# Fitting a minibinder to an acidic site on a four-helix bundle

Let us begin with a phenylalanine, a greasy ring set in a run of aspartates on our target, a ClbS/DfsB family four-helix bundle protein from Chloroflexota.

Here is the target: MQPNQPEYLPTKAELLERIAHGRAALEEMTGKLSDEQLTMPGKDGWTIQDHLVHLAAWESGIAALLRHESRWQAMGVQDLVRADDFDSINAKIRELHQQRTLQETRDYFRQAHLDLLAALNALSDADLLKPYTHYQPDAPRDDDANPILNWIVGNTFGHYEEHIEWISAWVGLK

And here is the starting minibinder, 76 residues long: MSKFEIAKKILKKYAKKSGATTDGNYWYFKRFLSSKNPTDEIARRASRWVLRMLERSGKTYLLTEEEIRELERFAQ

Folding the sequences together gives this model.
């Protein structure tokens, strides 16, 4: 178990291992669910399908970012990002994908992850330490000191953990 | 509760309420505030980041007035 210290930065191999671990946990949980469970709205109106699309969209955005492309354009939310309003961004993502079938969602969820892994495979350990603004030069100044790896964590296993908790509570799998 | 635990608690509340849990700044500051030897500089930077995000979004209501005053004090 690695200590939680700010000077400790994982290698690419360690990062990939933690991503694979969190991804497997998420896929195991959702793979047990019926189509009815995946599409039934929860208390806030979101379905588990909506959560899968949400995770896929954010991973697709990070994959684009790592390729030096606009993450916000890749996610279809370029016109919202200047307001720094994550709730509006998330609502727009849900709206943009609302007509997807379950199979289209599964395909998107799988492909977004493969695109992320391909983008990560192109990076060195040193690339993980480069700031967000190295990948997105027009980003706000206060993002430029922090290594890109933190955005990778936040959009992979950090993000998976958050949604696993929601899904578990919704289906009573605690 | 230490200054760093307070700053981390407010940071986490902000991220959850705003939906900013995917933001790498959140993960960066959370890791450093959770370390064995957090620094006043990290608490200051984390506090400045949250205050700036609240100002840009116009969503100061996501935190209480007391929480905002704590962040302002740490941001000094």
């Amino acid at each position: 178990m690695q200590p939680n210290q700010p000077e400790y930065l994982p290698t690419k191999a360690e990062l990939l291992e933690r991503i694979a671990h969190g991804r497997a946990a998420l896929e195991e949980m959702t793979g047990k669910l019926s189509d009815e469970q995946l599409t039934m709205p929860g208390k806030d109106g979101w379905t588990i399908q909506d959560h899968l699309v949400h995770l896929a969209a954010w991973e697709s955005g990070i994959a684009a970012l790592l390729r030096h492309e606009s993450r916000w354009q890749a996610m279809g939310v370029q016109d919202l990002v200047r307001a720094d309003d994550f709730d509006s961004i998330n609502a727009k993502i849900r709206e943009l994908h609302q007509q997807r079938t379950l199979q289209e969602t599964r395909d998107y969820f799988r492909q977004a992850h493969l695109d992320l892994l391909a983008a990560l495979n192109a990076l060195s350990d040193a690339d993980l330490l480069k700031p967000y603004t190295h990948y997105q030069p027009d980003a706000p100044r206060d993002d430029d000191a922090n290594p890109i790896l933190n955005w990778i964590v936040g959009n992979t296993f950090g993000h998976y953990e958050e949604h696993i908790e929601w899904i578990s509570a919704w289906v009573g799998l605690k | 509760m230490s200054k760093f635990e307070i700053a981390k608690k407010i940071l986490k509340k902000y991220a959850k309420k705003s939906g900013a849990t995917t933001d790498g700044n959140y993960w960066y500051f959370k890791r450093f505030l959770s370390s064995k030897n957090p620094t006043d500089e990290i608490a200051r930077r984390a506090s400045r980041w949250v205050l700036r995000m609240l100002e840009r979004s116009g969503k100061t209501y996501l935190l209480t007035e007391e929480e905002i005053r704590e962040l302002e004090r740490f941001a000094q």

That ring is the target's Phe86. The binder lays the loop after its first helix across it, its second helix against the target's Asn146 to Gly158 stretch, and its third helix toward the target's Asp84 and Asp142.

Every structure and binding verdict here comes from computation, not experiment. All mutations are in the binder, and each mutant is built from and compared with the incumbent, the best design so far.

## 1. Positions 20 and 36

Should we change alanine 20 to serine and lysine 36 to arginine, predicted recognition of the target improves. Serine, still small, keeps alanine's contact with the target's Phe86, and the neighboring binder residue Gly19 gains a backbone hydrogen bond to the target's Asn90. Loop position 36 has no steady partner before or after. The loop at 20 may settle better, though neither mutation is isolated. Both carry forward.

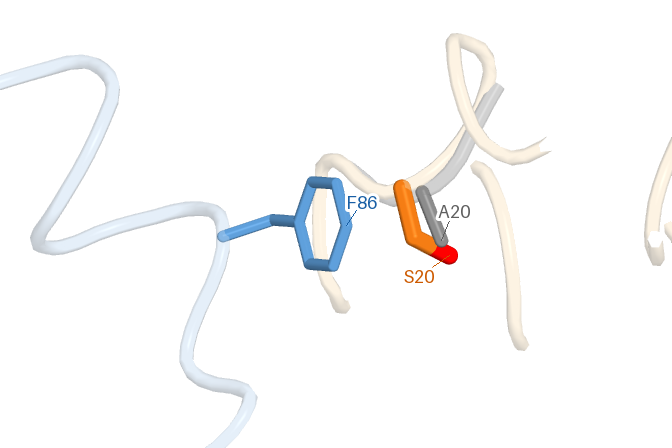
Alanine 20 to serine beside the target's Phe86, with the old side chain gray, the new one orange and target residues blue. The close-ups each come from a single predicted structure, whose polar contacts are dashed; the discussion ignores those that don't recur across predictions.

## 2. Positions 31 and 56

Changing arginine 31 to lysine and arginine 56 to lysine is predicted to reduce affinity sharply compared with the incumbent. In helix 2, Arg31 hydrogen-bonds to the backbone of the target's Pro6; in helix 3, Arg56 forms salt bridges with the target's Asp84 and Asp142. The mutant cannot be placed reliably. Lysine keeps the charge but may lack the breadth to span both aspartates.

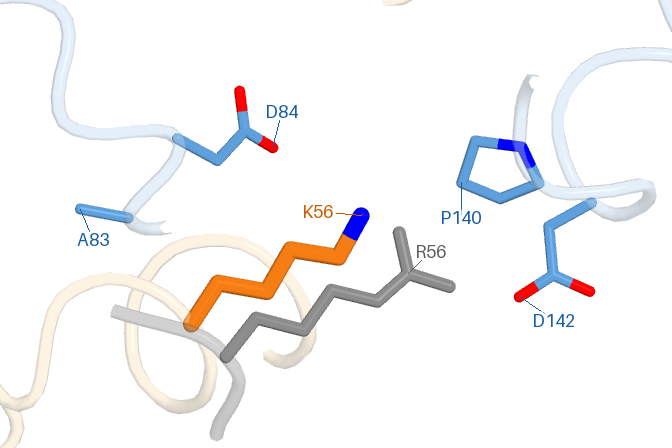
Arginine 56 to lysine, with the target's Ala83, Asp84, Pro140 and Asp142.

## 3. Positions 31 and 36

After changing arginine 31 to lysine and arginine 36 to isoleucine, modelled binding deteriorates greatly. No dependable complex emerges. Arg36 has no steady contact to lose, so suspicion falls on lysine as a stand-in beside the target's Pro6, although a branched hydrophobe could also disturb the loop.

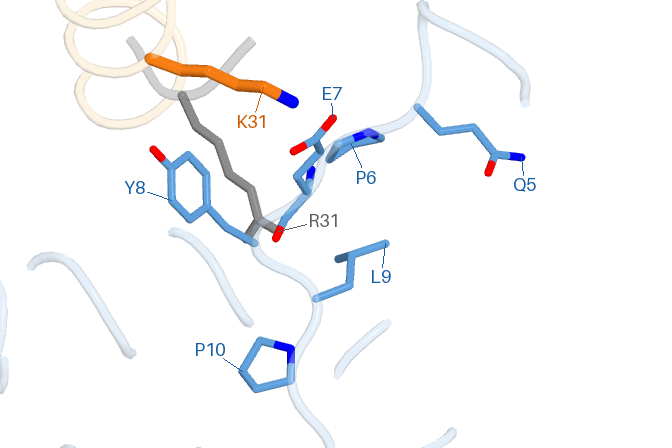
Arginine 31 to lysine, with the target's Gln5 through Pro10.

## 4. Positions 28 and 53

The mutations tyrosine 28 to methionine and methionine 53 to leucine severely compromise predicted affinity. Tyr28, in helix 2, rests against the target's Asn146 and Pro147, while Met53, in helix 3, lies against the target's Asp84 and Phe86. The mutant's position is uncertain. Both replacements are hydrophobic, so shape may matter more than greasiness.

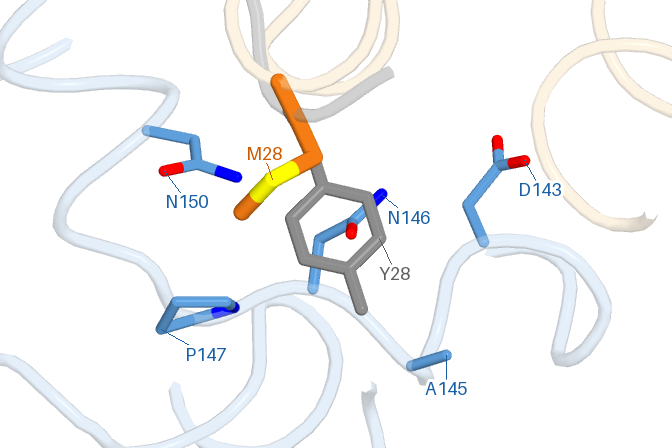
Tyrosine 28 to methionine, with the target's Ala145, Asn146, Pro147 and Asn150.

## 5. Positions 22 and 27

Against the incumbent, threonine 22 to serine with tryptophan 27 to phenylalanine is predicted to leave a far poorer binder. The loop's Thr22 nestles among the target's Trp58, Asn155 and His159. Trp27, in helix 2, covers the target's Val153, Gly154 and Gly158, where glycines leave room for a broad ring. No convincing fit remains, perhaps because both replacements underfill their sites.

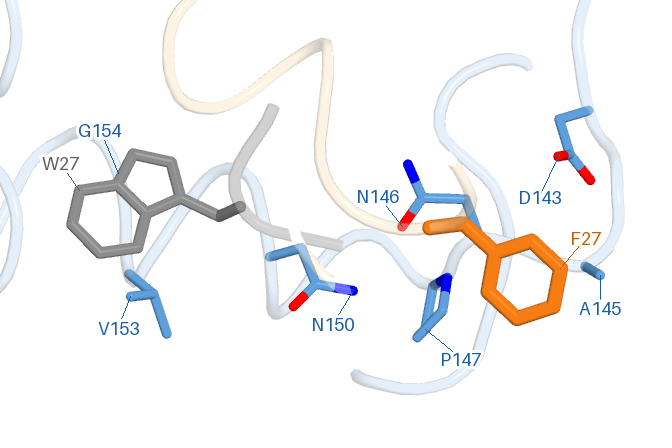
Tryptophan 27 to phenylalanine, laid onto the earlier design's pose, with the target's Asn150, Val153 and Gly154.

## 6. Positions 27 and 45

Taken as a whole, the mutant with tryptophan 27 to methionine and arginine 45 to alanine is expected to bind far less tightly than the incumbent. The model cannot settle on a complex. Methionine offers no flat face to the target's glycines, and alanine cannot make the salt bridge from helix 3 to the target's Asp143. Either loss could be responsible.

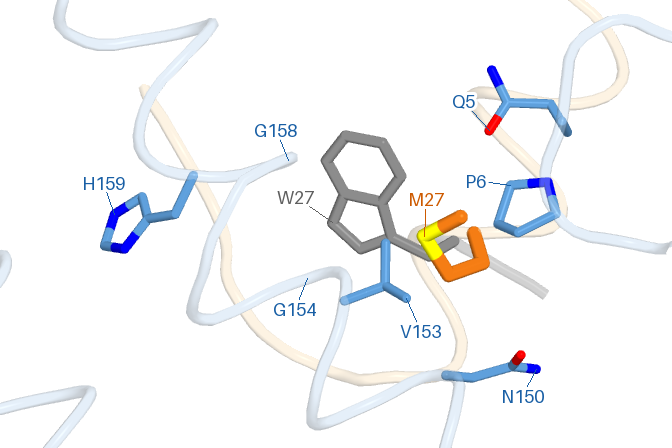
Tryptophan 27 to methionine, with the target's Val153, Gly154 and Gly158.

## 7. Positions 28 and 53

Should we change tyrosine 28 to serine and methionine 53 to leucine, predicted recognition deteriorates badly. Docking becomes unreliable. Serine keeps a hydroxyl but discards the ring that meets the target's Asn146 and Pro147. Since mutant 4 also carries Leu53, we cannot separate the two positions.

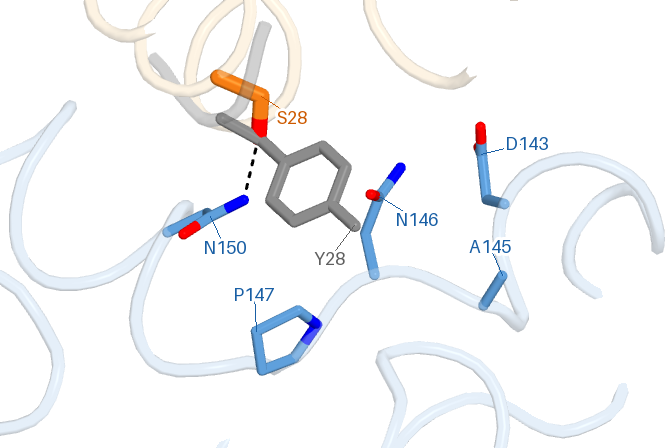
Tyrosine 28 to serine, with the target's Asn146, Pro147 and Asn150.

## 8. Positions 22 and 52

Threonine 22 to alanine with arginine 52 to leucine is predicted to reduce affinity greatly. Ala22 still meets the target's Trp58 and His159 and keeps its backbone hydrogen bond to the target's Asn155, but no longer nestles against that residue. In helix 3, Leu52 only grazes the target's Asp142, where arginine makes a salt bridge.

Binder Phe32 gains contact with the target's Gln5, but Thr21 loses its hydrogen bond to the target's Glu162, and Met53 and Arg56 lose their links to the target's Asp84. Lost packing and lost charge pairing plausibly both contribute.

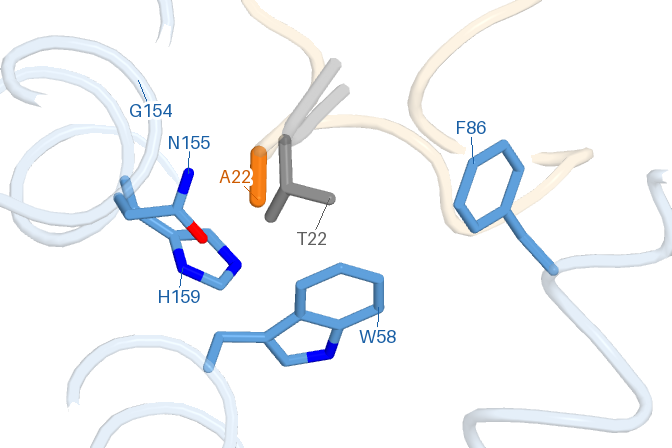
Threonine 22 to alanine, with the target's Trp58, Asn155 and His159.

## 9. Positions 22 and 31

With threonine 22 to phenylalanine and arginine 31 to tyrosine, computed binding falls steeply. We get no trustworthy arrangement. A ring may overcrowd the niche by the target's Trp58 and His159, and tyrosine may not reproduce arginine's bond to the target's Pro6 backbone.

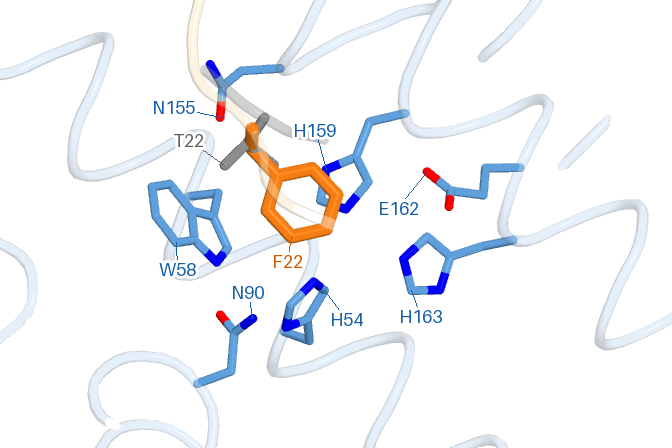
Threonine 22 to phenylalanine, with the target's Trp58, Asn155, His159 and Glu162.

## 10. Positions 24 and 28

The mutations glycine 24 to alanine and tyrosine 28 to phenylalanine heavily compromise predicted affinity. Gly24, at the start of helix 2, hydrogen-bonds through its backbone to the target's Asn146, which Tyr28 also touches. The mutant has no assured placement. Even a methyl may crowd this close approach, or the tyrosine hydroxyl may matter in a way its contacts do not reveal.

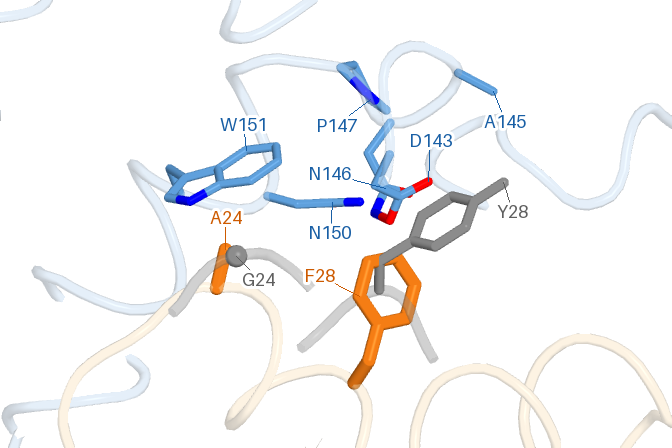
Glycine 24 to alanine and tyrosine 28 to phenylalanine, with the target's Asn146, Pro147, Asn150 and Trp151.

## 11. Positions 17 and 27

Against the incumbent, lysine 17 to arginine with tryptophan 27 to glutamate is predicted to make a much weaker binder. Its orientation is unresolved. Lys17, in helix 1, only brushes the target's Asp87, so the likelier cause is trading Trp27's ring for a charge over the target's uncharged valine and glycines.

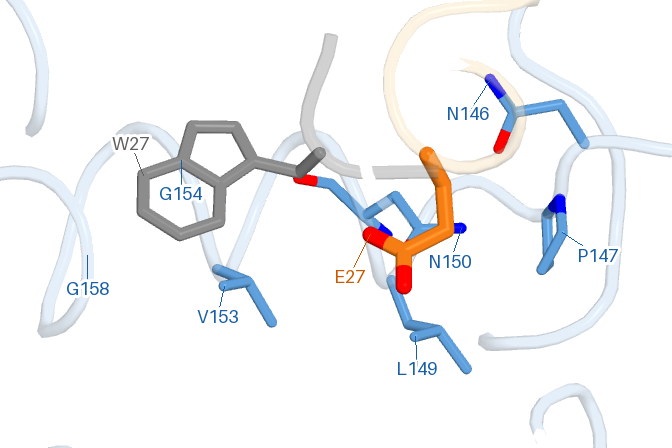
Tryptophan 27 to glutamate, laid onto the earlier design's pose, with the target's Val153, Gly154 and Gly158.

## 12. Positions 24 and 37

The mutant with glycine 24 to glutamine and asparagine 37 to isoleucine is expected to bind much less tightly than the incumbent. No credible complex forms in the model. The loop's Asn37 has no steady target contact, so we again suspect that a side chain at 24 obstructs the approach to the target's Asn146.

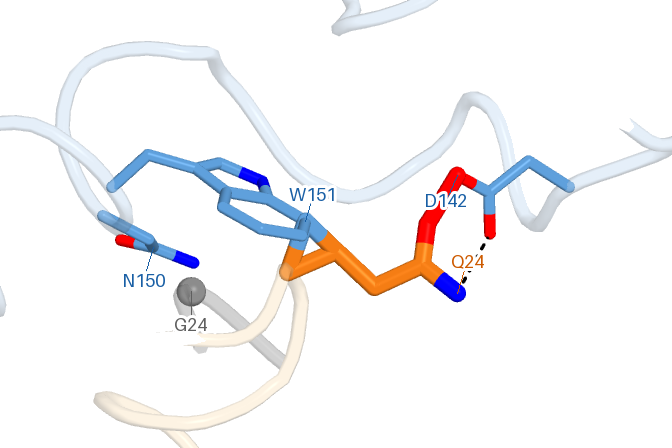
Glycine 24 to glutamine, with the target's Asp142, Asn150 and Trp151.

## 13. Positions 18 and 36

Should we change serine 18 to isoleucine and arginine 36 to lysine, predicted recognition worsens drastically. The mutant cannot be positioned with confidence. Position 36 merely regains its starting residue, whereas Ser18, ending helix 1, shares a backbone hydrogen bond with the target's Asp87. A bulky side chain may keep those backbones apart.

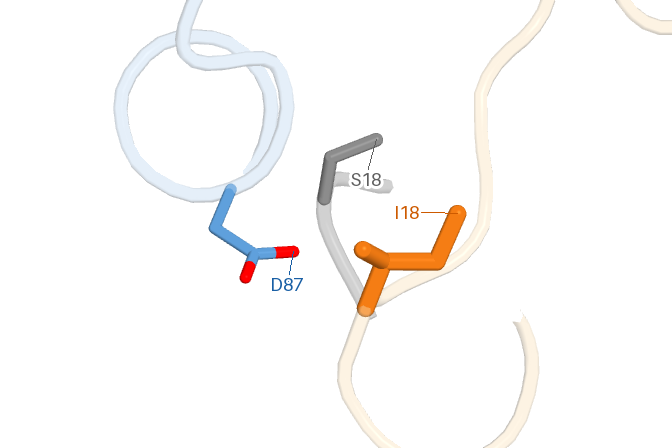
Serine 18 to isoleucine, with the target's Asp87.

## 14. Positions 23 and 28

Aspartate 23 to methionine with tyrosine 28 to threonine is predicted to cut affinity sharply. The loop's Asp23 lies against the target's Phe86, so methionine sounds reasonable, yet no reliable fit appears. Threonine probably cannot cover the target's Asn146 and Pro147 as tyrosine does, which clouds any verdict on position 23.

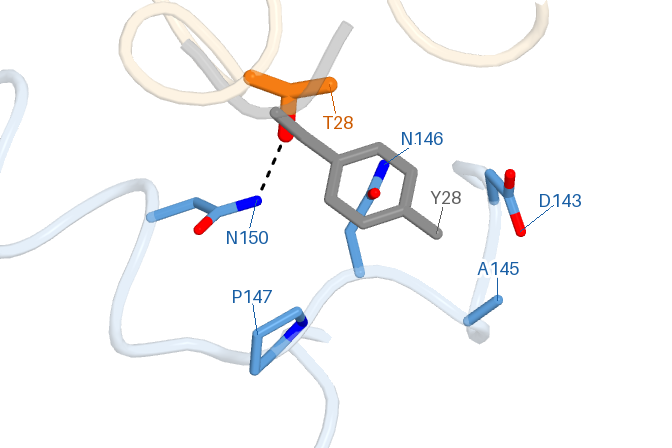
Tyrosine 28 to threonine, with the target's Asn146, Pro147 and Asn150.

## 15. Positions 20 and 21

After serine 20 to phenylalanine and threonine 21 to tyrosine, modelled binding deteriorates markedly. Both rings find extra company: Phe20 touches the target's Asp84 as well as Phe86, and Tyr21 the target's His159 as well as Glu162. Binder Ser57 also gains a backbone hydrogen bond to the target's Asp84.

But the hydrogen bonds from binder positions 18, 19 and 21 to the target's Asp87, Asn90 and Glu162 disappear, along with Thr22's packing against the target's Asn155. The added bulk seems to pry the loop from its seat.

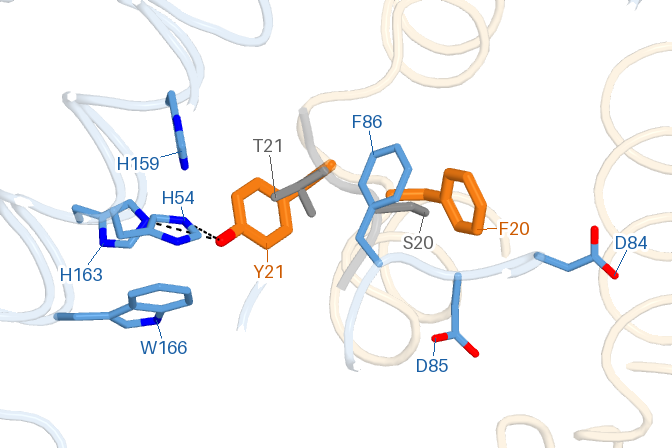
Serine 20 to phenylalanine and threonine 21 to tyrosine, with the target's Asp84, Phe86 and His159.

## 16. Positions 31 and 32

The mutations arginine 31 to asparagine and phenylalanine 32 to lysine boost predicted affinity. Both original helix 2 residues touch the target's Pro6. Now Asn31 just skims the target's Asn150, while Lys32 makes a salt bridge with the target's Glu7. Binder Arg45 gains a hydrogen bond to the target's Asn146 as Gly24 loses its own.

So Arg31 is dispensable in this pairing, perhaps because the new charge pair compensates. Both mutations join the incumbent.

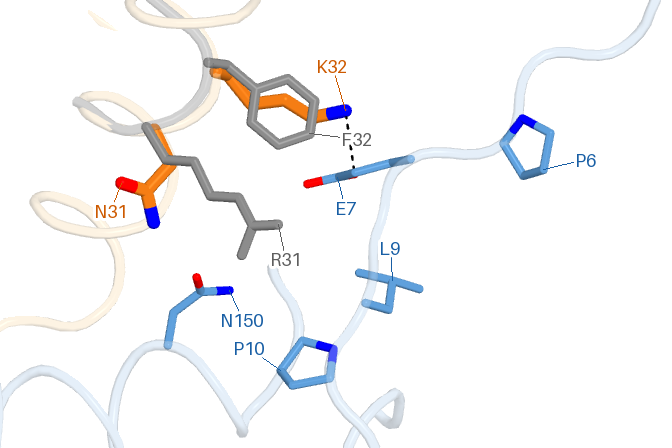
Arginine 31 to asparagine and phenylalanine 32 to lysine, with the target's Pro6, Glu7 and Asn150.

## 17. Positions 62 and 74

Against the incumbent, leucine 62 to tyrosine with phenylalanine 74 to leucine is predicted to give a better binder. Leu62, in a loop, has no steady partner, but tyrosine leans on the target's Asp87 and hydrogen-bonds to it. Position 74, in helix 4, has no steady target contact either way.

Binder Ser57 gains a backbone bond to the target's Ala83, Trp27 picks up the target's Asn150, and Tyr28 shifts from that asparagine to the target's Ala145. The Lys32 salt bridge and the Arg45 hydrogen bond lapse. Tyrosine's reach and hydroxyl offer a plausible, unisolated explanation for the gain, and both mutations carry forward.

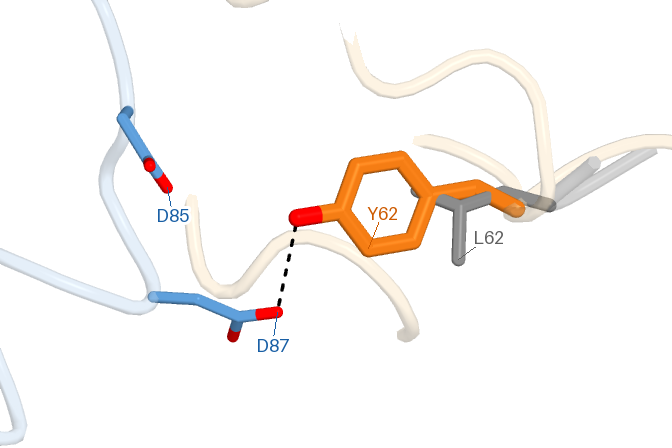
Leucine 62 to tyrosine, with the target's Asp85 and Asp87.

## 18. Positions 18 and 19

The mutant with serine 18 to phenylalanine and glycine 19 to arginine is expected to bind far less tightly than the incumbent. The backbone hydrogen bonds to the target's Asp87 and Asn90 vanish; Phe18 merely grazes the target's Phe86, and Arg19 finds no steady partner. Binder Met53 loses that same ring, and Ser57 loses the target's Ala83 and Asp85. This turn apparently needs small residues.

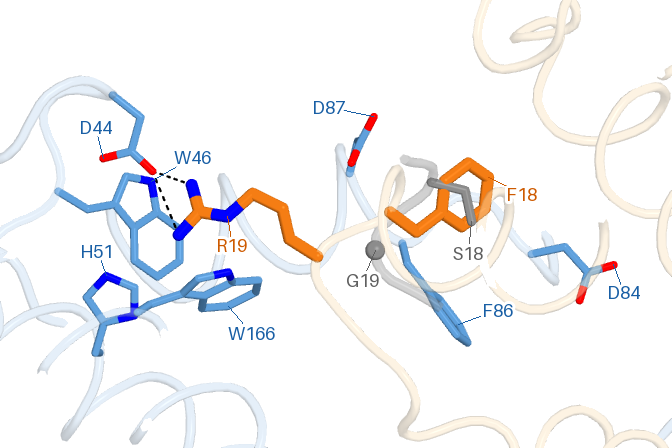
Serine 18 to phenylalanine and glycine 19 to arginine, with the target's Asp84, Phe86 and Asp87.

## What this target wants

The overall best is mutant 17, predicted to bind far better than the start, with a confidently modelled interface. It carries Ser20, Asn31, Lys32, Arg36, Tyr62 and Leu74.

Its sequence is: MSKFEIAKKILKKYAKKSGSTTDGNYWYFKNKLSSRNPTDEIARRASRWVLRMLERSGKTYYLTEEEIRELERLAQ

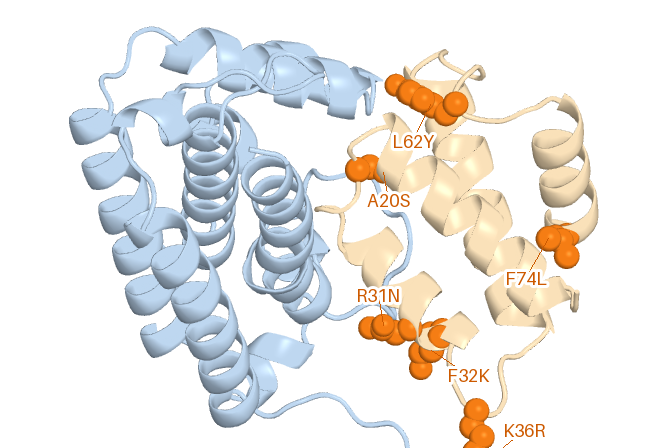
The whole final complex, with the target pale blue, the binder pale orange and side chains that differ from the start as orange spheres.

Because mutations come in pairs, our lessons about single positions are inferences. The predictions favor compact residues at binder positions 18 to 24, letting the backbone bond to the target's Asp87, Asn90, Asn155 and Asn146. Threonines suit 21 and 22, against the target's Glu162 and its Trp58 and His159 niche. In helix 2, they favor tryptophan at 27 over the target's glycines and tyrosine at 28 beside the target's Asn146.

For the acidic surface, they favor binder Arg45, Arg52, Arg56 and Lys59, paired respectively with the target's Asp143, Asp142, Asp84 and Asp85. Flexible Met53 meets the target's Phe86, and Tyr62 offers a hydroxyl to the target's Asp87. Asparagine and lysine are favored together at 31 and 32, though neither keeps a steady final contact.

The predictions argue against enlarging the loop residues, trimming the helix 2 aromatics or removing the helix 3 arginines, and even conservative swaps deserve caution. Above all, they discourage gaining side-chain contact at the cost of the loop's hydrogen bonds.